Client: My target is a DUF3343 domain-containing protein from Bacillota: MNHIVTFHTISEALRFERELKIKNLKVELRPVPRKLSSSCGNCAFIDSDELEEVKSIIQEKNLEHDEIYSEKECL

The starting binder is this antibody Fv: VH: QVQLQESGPELVKPGASVKISCKASGYTFTDHYMSWVKQSNGKSLEWIGIINPGTGITNYNQKFKGKATLTVDQASSTAYMQLNSLTSEDSAVYYCVRGLGLSDTPAYWGQGTTLTVSS VL: DIVLTQSPSSIYASLGERVTLTCKASQDIDDFLNWFQQKPGKSPKTLIYRSDNLADGVPSRFSGGGSGQDYSLTISSLEFEDIGIYYCLQEEDFPFTFGGGTRLEIK

In silico complex, binder last:
Amino acid sequence: MNHIVTFHTISEALRFERELKIKNLKVELRPVPRKLSSSCGNCAFIDSDELEEVKSIIQEKNLEHDEIYSEKECL
Amino acid sequence: QVQLQESGPELVKPGASVKISCKASGYTFTDHYMSWVKQSNGKSLEWIGIINPGTGITNYNQKFKGKATLTVDQASSTAYMQLNSLTSEDSAVYYCVRGLGLSDTPAYWGQGTTLTVSS
Amino acid sequence: DIVLTQSPSSIYASLGERVTLTCKASQDIDDFLNWFQQKPGKSPKTLIYRSDNLADGVPSRFSGGGSGQDYSLTISSLEFEDIGIYYCLQEEDFPFTFGGGTRLEIK
């Protein structure tokens, strides 16, 4: 199961991806699902089991993003 | 070993377009982002943009939006940069560079492609 | 855009001398700083990445340091082969930006 992180800019998405990869966390940038609205056309898919660790990294590194959704919210 | 082989020197007229290639070998092409860098007058270095070879996701320096277009061909492990509407200010050496900014490994540089725009 | 200011612009030093180059960023770049060497007529070569990591095959006389906005490259004992131009690059934020370079020459 995945969570989806949206962004305001592609630069936010790329920086987010970098910081998670440095920590060996699963991350994949994909087109934003049709149900979601975002200024950036790409989002990050992360492992739901790693969500709390990802939130910790967001706070630690002050990673800018828009919203976090569960994959089920995007069906 | 990681190798980035760029296409040969280009001599072109103002207003033309050119497409520079960068053939990668010695690693899995889709595992690393590819950047392009302009070097003017043998000194000034400017980052042009970056592309993810697996997804085609790009990010450009605002100075080069509309000037440069980055693409890849995964089947041939080759990155491309097209430069449009050439002027003499586009005369420079252009490098492809693996791993700038988005990798925990050192960057690897192509040998450079000299572009001369002259009437 | 993050501005990198390299100093000095030129260094004239003797063989065996300890040489230090500096790179100052206009904001905190969290150690996302690389050093490259460019010898005449050649492409740049990575010396240091992530502020203080020595790239493979680079002589141990090279070292990087600093944090925040202030970074340095040190050559512990200058050799003839070290002649060239040294550039820093920040990778903290887009667009990635280079310093203006430091030219290193032997007296």

How does it sit?

Consultant: The structures and binding outcomes here all come from computational prediction, not measurement. Binder residues carry HC or LC for heavy or light chain, target residues have no prefix, and numbering is sequential along each chain.

The Fv covers a mostly helical patch. HC Y33, HC N59, HC L102 and LC F94 surround L14, while light-chain loops meet the basic R15, R18 and K61.

Client: Round one brings HC Y33K and HC L102Q. The tyrosine lies against L14 and hydrogen-bonds to E17; the leucine touches L14 and R18. What happens?

Consultant: Predicted binding is far weaker, with no reliable pose. Both mutations put polar groups beside L14, which may spoil its hydrophobic cover.

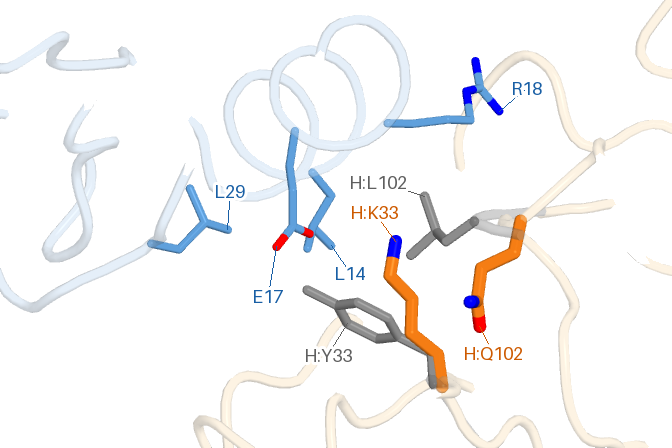
HC Y33K and HC L102Q are overlaid on the earlier pose near L14, E17 and R18, with old side chains gray, new ones orange and target residues blue. Dashes in these pictures mark polar contacts in a single prediction; the discussion ignores those that don't recur across predictions.

Client: What about HC T58L in CDR-H2, where threonine grazes I10?

Consultant: It is a better predicted binder and is carried forward. Leucine also only grazes I10, but elsewhere LC D93 gains a salt bridge to R15, so the benefit may be indirect.

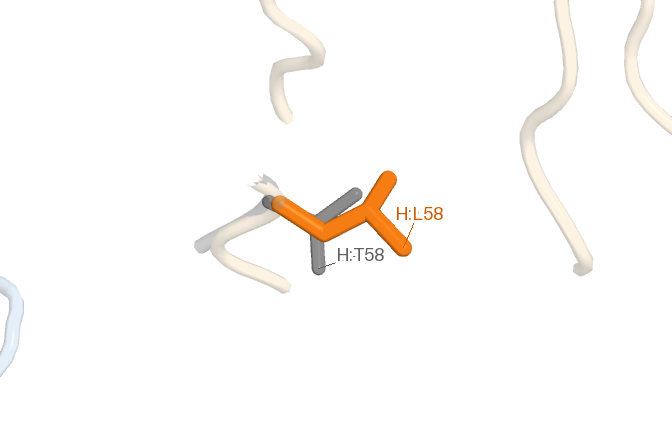
HC T58L is shown with no target residue close enough to draw.

Client: And LC D93Y, replacing that bridging aspartate in CDR-L3?

Consultant: It scores about level with the best design so far and is not kept. Tyrosine merely brushes R15, suggesting the salt bridge is dispensable.

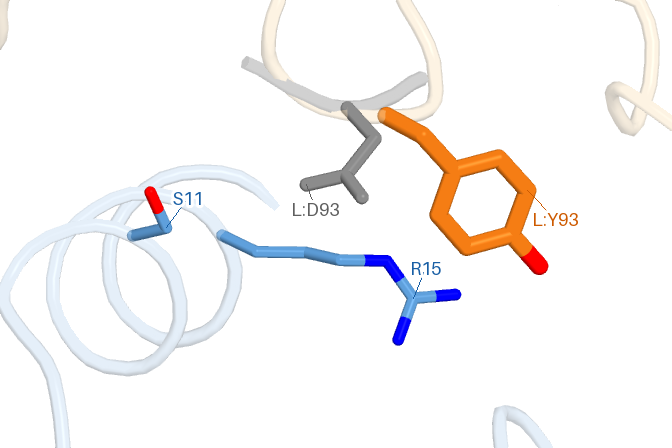
LC D93Y is shown with S11 and R15.

Client: Next door, LC E92 pairs with the charge of R18. How does LC E92Q fare?

Consultant: Predicted binding is essentially unchanged, so glutamate stays. Neutral glutamine only skims R15 and R18, so this bridge too seems to bring little net benefit.

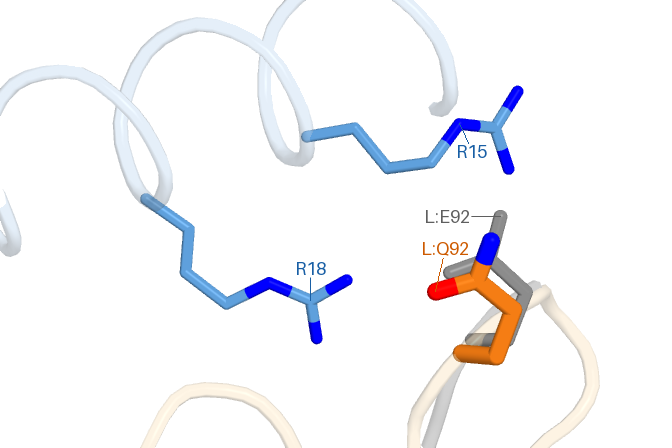
LC E92Q appears beside R15 and R18.

Client: Suppose HC G101L joins LC D93Y. The CDR-H3 glycine hydrogen-bonds to R18 through its backbone, and the aspartate bridges to R15.

Consultant: The pair is predicted to stabilize the complex, and both are kept. Leucine retains the backbone bond and adds packing against L14 and R18, while tyrosine rests on R15. Since LC D93Y alone makes no difference, the leucine probably drives the gain by filling space that glycine leaves empty, though the two may cooperate.

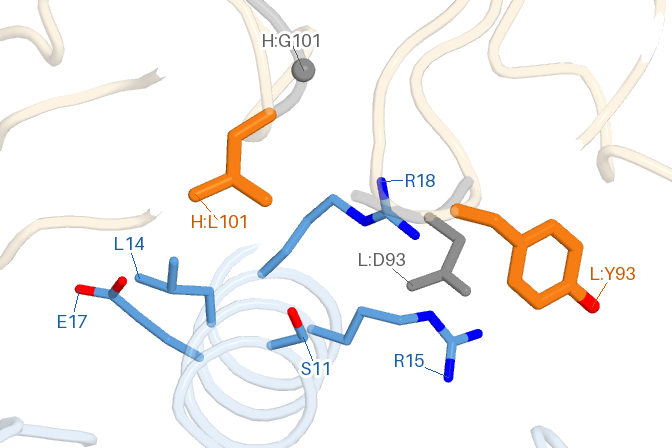
HC G101L and LC D93Y are shown with L14, R15 and R18.

Client: What if HC L101K replaces that leucine on L14 and R18?

Consultant: It scores far below the best design so far. Lysine still touches L14, hydrogen-bonds to its backbone and forms a salt bridge with E17, but HC L102 loses contact with K21. The new bonds probably cannot repay the lost R18 contacts and the cost of partly burying a charge.

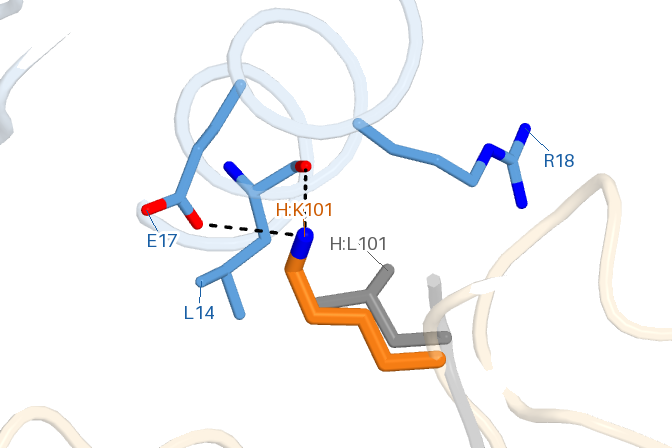
HC L101K appears with L14, E17 and R18.

Client: Take the reversion HC L101G, at that same L14 and R18 contact, plus LC F94H, whose phenylalanine covers S11, L14 and R15.

Consultant: That is a far poorer predicted binder, with no dependable placement. Earlier designs dock with the glycine, which casts suspicion on the more polar histidine, but this round does not separate them.

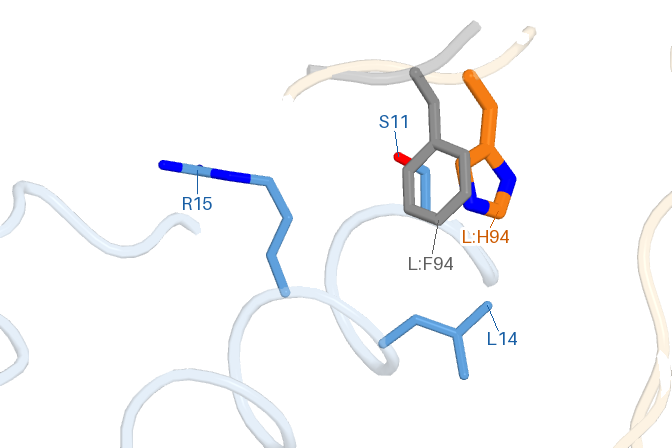
LC F94H is shown with S11, L14 and R15.

Client: In CDR-L1, LC D30 forms a salt bridge with K61, and LC F32 lies against R18 and I22. What do LC D30Y and LC F32W do together?

Consultant: Predicted binding is weaker. Tyrosine finds no lasting contact, while tryptophan keeps both partners. Backbone hydrogen bonds from HC L101 to R18 and LC E92 to R15 disappear, as does HC L102's contact with K21. The bulkier pair may shift the fit.

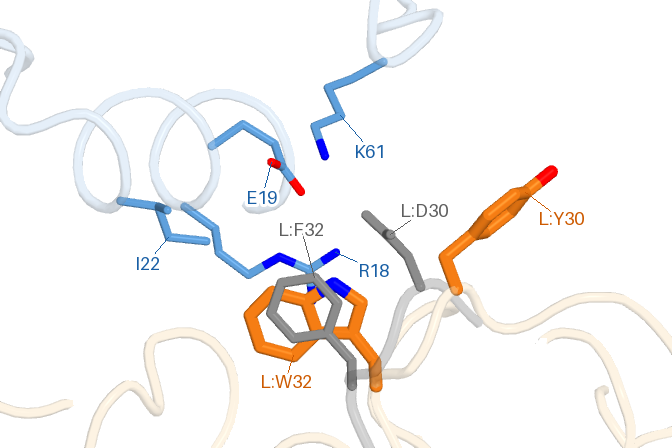
LC D30Y and LC F32W appear with R18, I22 and K61.

Client: And HC Y33R alone, replacing the CDR-H1 tyrosine on L14 and E17?

Consultant: It is predicted to destabilize the complex greatly, and no credible pose emerges. Arginine could in principle pair with E17, but the site seems to need tyrosine's combination of a ring for packing and a hydroxyl for bonding.

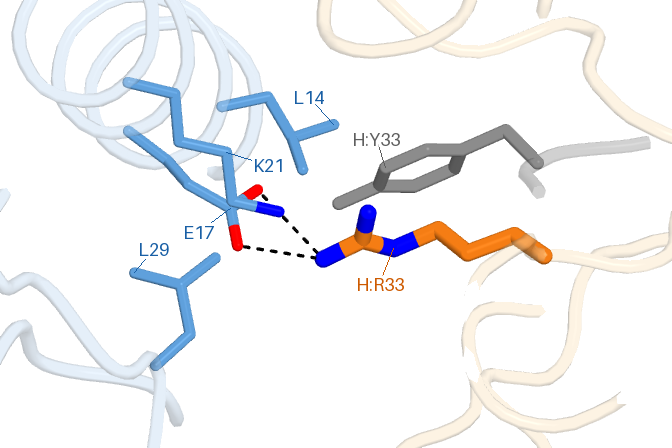
HC Y33R is shown with L14, E17 and K21.

Client: How about LC D30S, at the salt bridge to K61?

Consultant: It scores about the same and is not adopted. Serine makes no steady contact, and HC L101 loses its backbone bond to R18. The K61 bridge appears to matter little, as is common when water competes for charged groups.

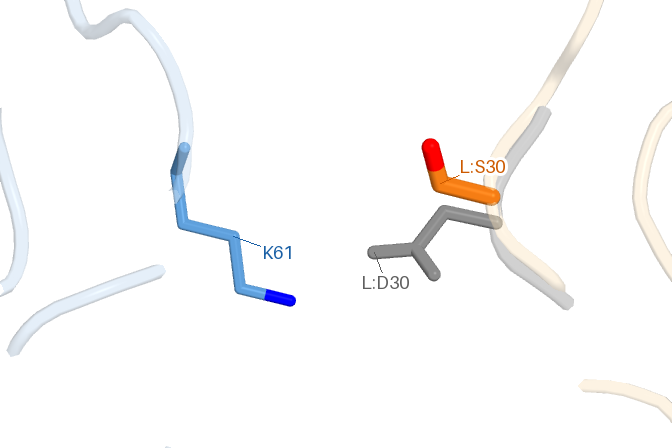
LC D30S appears with K61.

Client: What does HC L101W do where leucine meets L14 and R18?

Consultant: Predicted binding is comparable, so leucine stays. Tryptophan keeps those contacts, reaches R15 and hydrogen-bonds to the L14 backbone. However, the HC N59 bond to S11 and the LC D30 bridge to K61 vanish, so gains and losses may cancel.

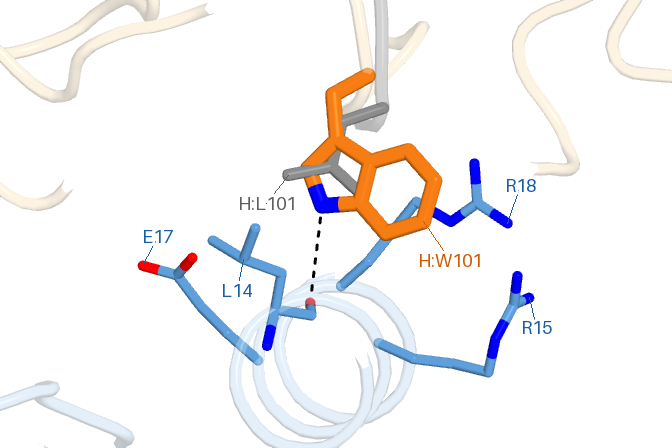
HC L101W is shown with L14, R15 and R18.

Client: HC N59 touches I10 and L14 and hydrogen-bonds to S11. What follows from HC N59L, together with LC D30E at the K61 bridge?

Consultant: The variant is a similar predicted binder, and neither mutation is kept. Leucine preserves the packing without the hydrogen bond, glutamate hardly reaches K61, and HC L101's backbone bond to R18 goes. Packing may be HC N59's main job.

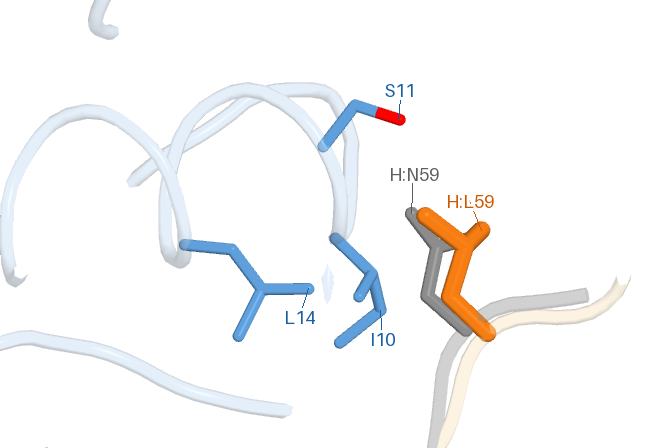
HC N59L appears with I10, S11 and L14.

Client: And LC F32I, replacing the ring against R18 and I22?

Consultant: Predicted binding holds about steady, and phenylalanine remains. Isoleucine makes only glancing contact with both, and HC L101 again loses its bond to R18. An aromatic ring seems optional here.

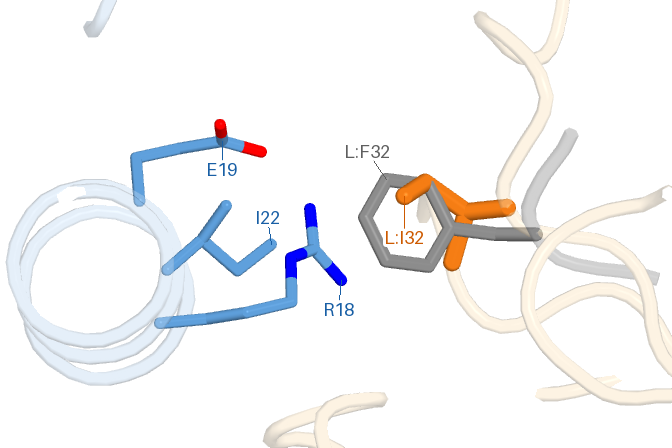
LC F32I is shown with R18, E19 and I22.

Client: LC E92 now has backbone hydrogen bonds and salt bridges to R15 and R18, and sits near E19. What about LC E92S?

Consultant: It scores above the best design so far and replaces it. Serine keeps the backbone bonds while shedding both the salt bridges and the like-charge encounter with E19. Relief of repulsion may help, but LC E92Q also removes the charge, without gain in an earlier design. Serine's small size or the changed surroundings probably matter too.

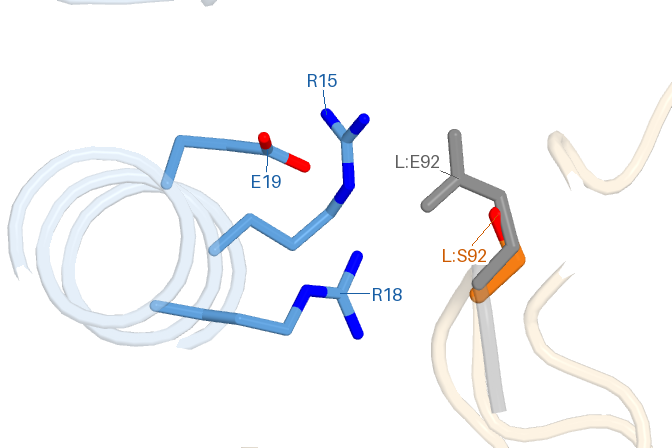
LC E92S appears with R15, R18 and E19.

Client: Consider LC F32D with LC Y93E. The phenylalanine contacts R18 and I22, and the tyrosine R15.

Consultant: Predicted binding is much weaker, and no trustworthy pose remains. Acids might seem natural partners for arginines, but replacing both rings probably sacrifices packing and adds negative charge near E19.

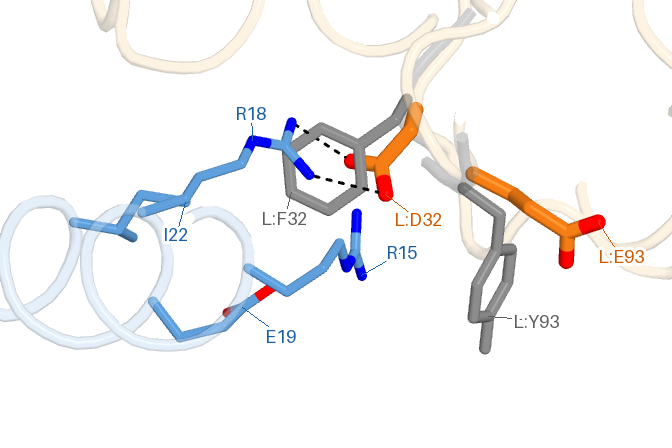
LC F32D and LC Y93E are shown with R15, R18, E19 and I22.

Client: What of HC I57H with HC L101K? The isoleucine lies against I10, L29 and N42, and the leucine against L14 and R18.

Consultant: This variant scores far below the best design so far, with its placement uncertain. HC L101K is already very damaging alone, so the histidine's effect cannot be judged.

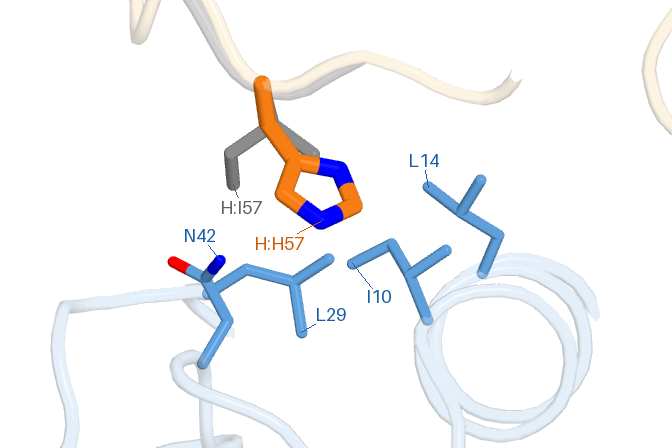
HC I57H is overlaid on the earlier pose near I10, L29 and N42.

Client: Which design comes out best overall?

Consultant: The one carrying HC T58L, HC G101L, LC E92S and LC D93Y, a far better predicted binder than the start: VH: QVQLQESGPELVKPGASVKISCKASGYTFTDHYMSWVKQSNGKSLEWIGIINPGTGILNYNQKFKGKATLTVDQASSTAYMQLNSLTSEDSAVYYCVRGLLLSDTPAYWGQGTTLTVSS VL: DIVLTQSPSSIYASLGERVTLTCKASQDIDDFLNWFQQKPGKSPKTLIYRSDNLADGVPSRFSGGGSGQDYSLTISSLEFEDIGIYYCLQESYFPFTFGGGTRLEIK

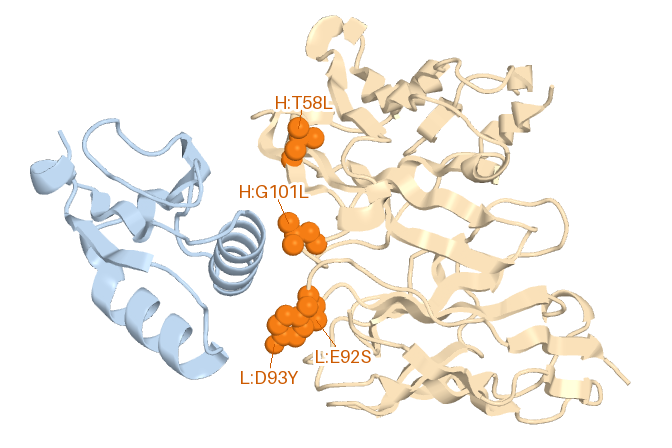
The final complex shows the target in pale blue, the binder in pale orange and the mutated side chains as orange spheres.

Client: So what does this target want from a binder?

Consultant: The predictions favor uncharged packing around L14 and along R15 and R18. That means tyrosine at HC 33, which also bonds to E17, leucine or tryptophan at HC 101, and probably phenylalanine at LC 94. HC I57 covers I10 and L29, and leucine at HC 58 seems to help indirectly.

Near the arginines, they favor CDR-L3 backbone hydrogen bonds, a small neutral residue at LC 92 and a hydrophobic one at LC 32. Individual salt bridges appear expendable. They argue against positive charge at HC 33 or HC 101, paired acids at LC 32 and LC 93, and enlarging LC 30 and LC 32 together.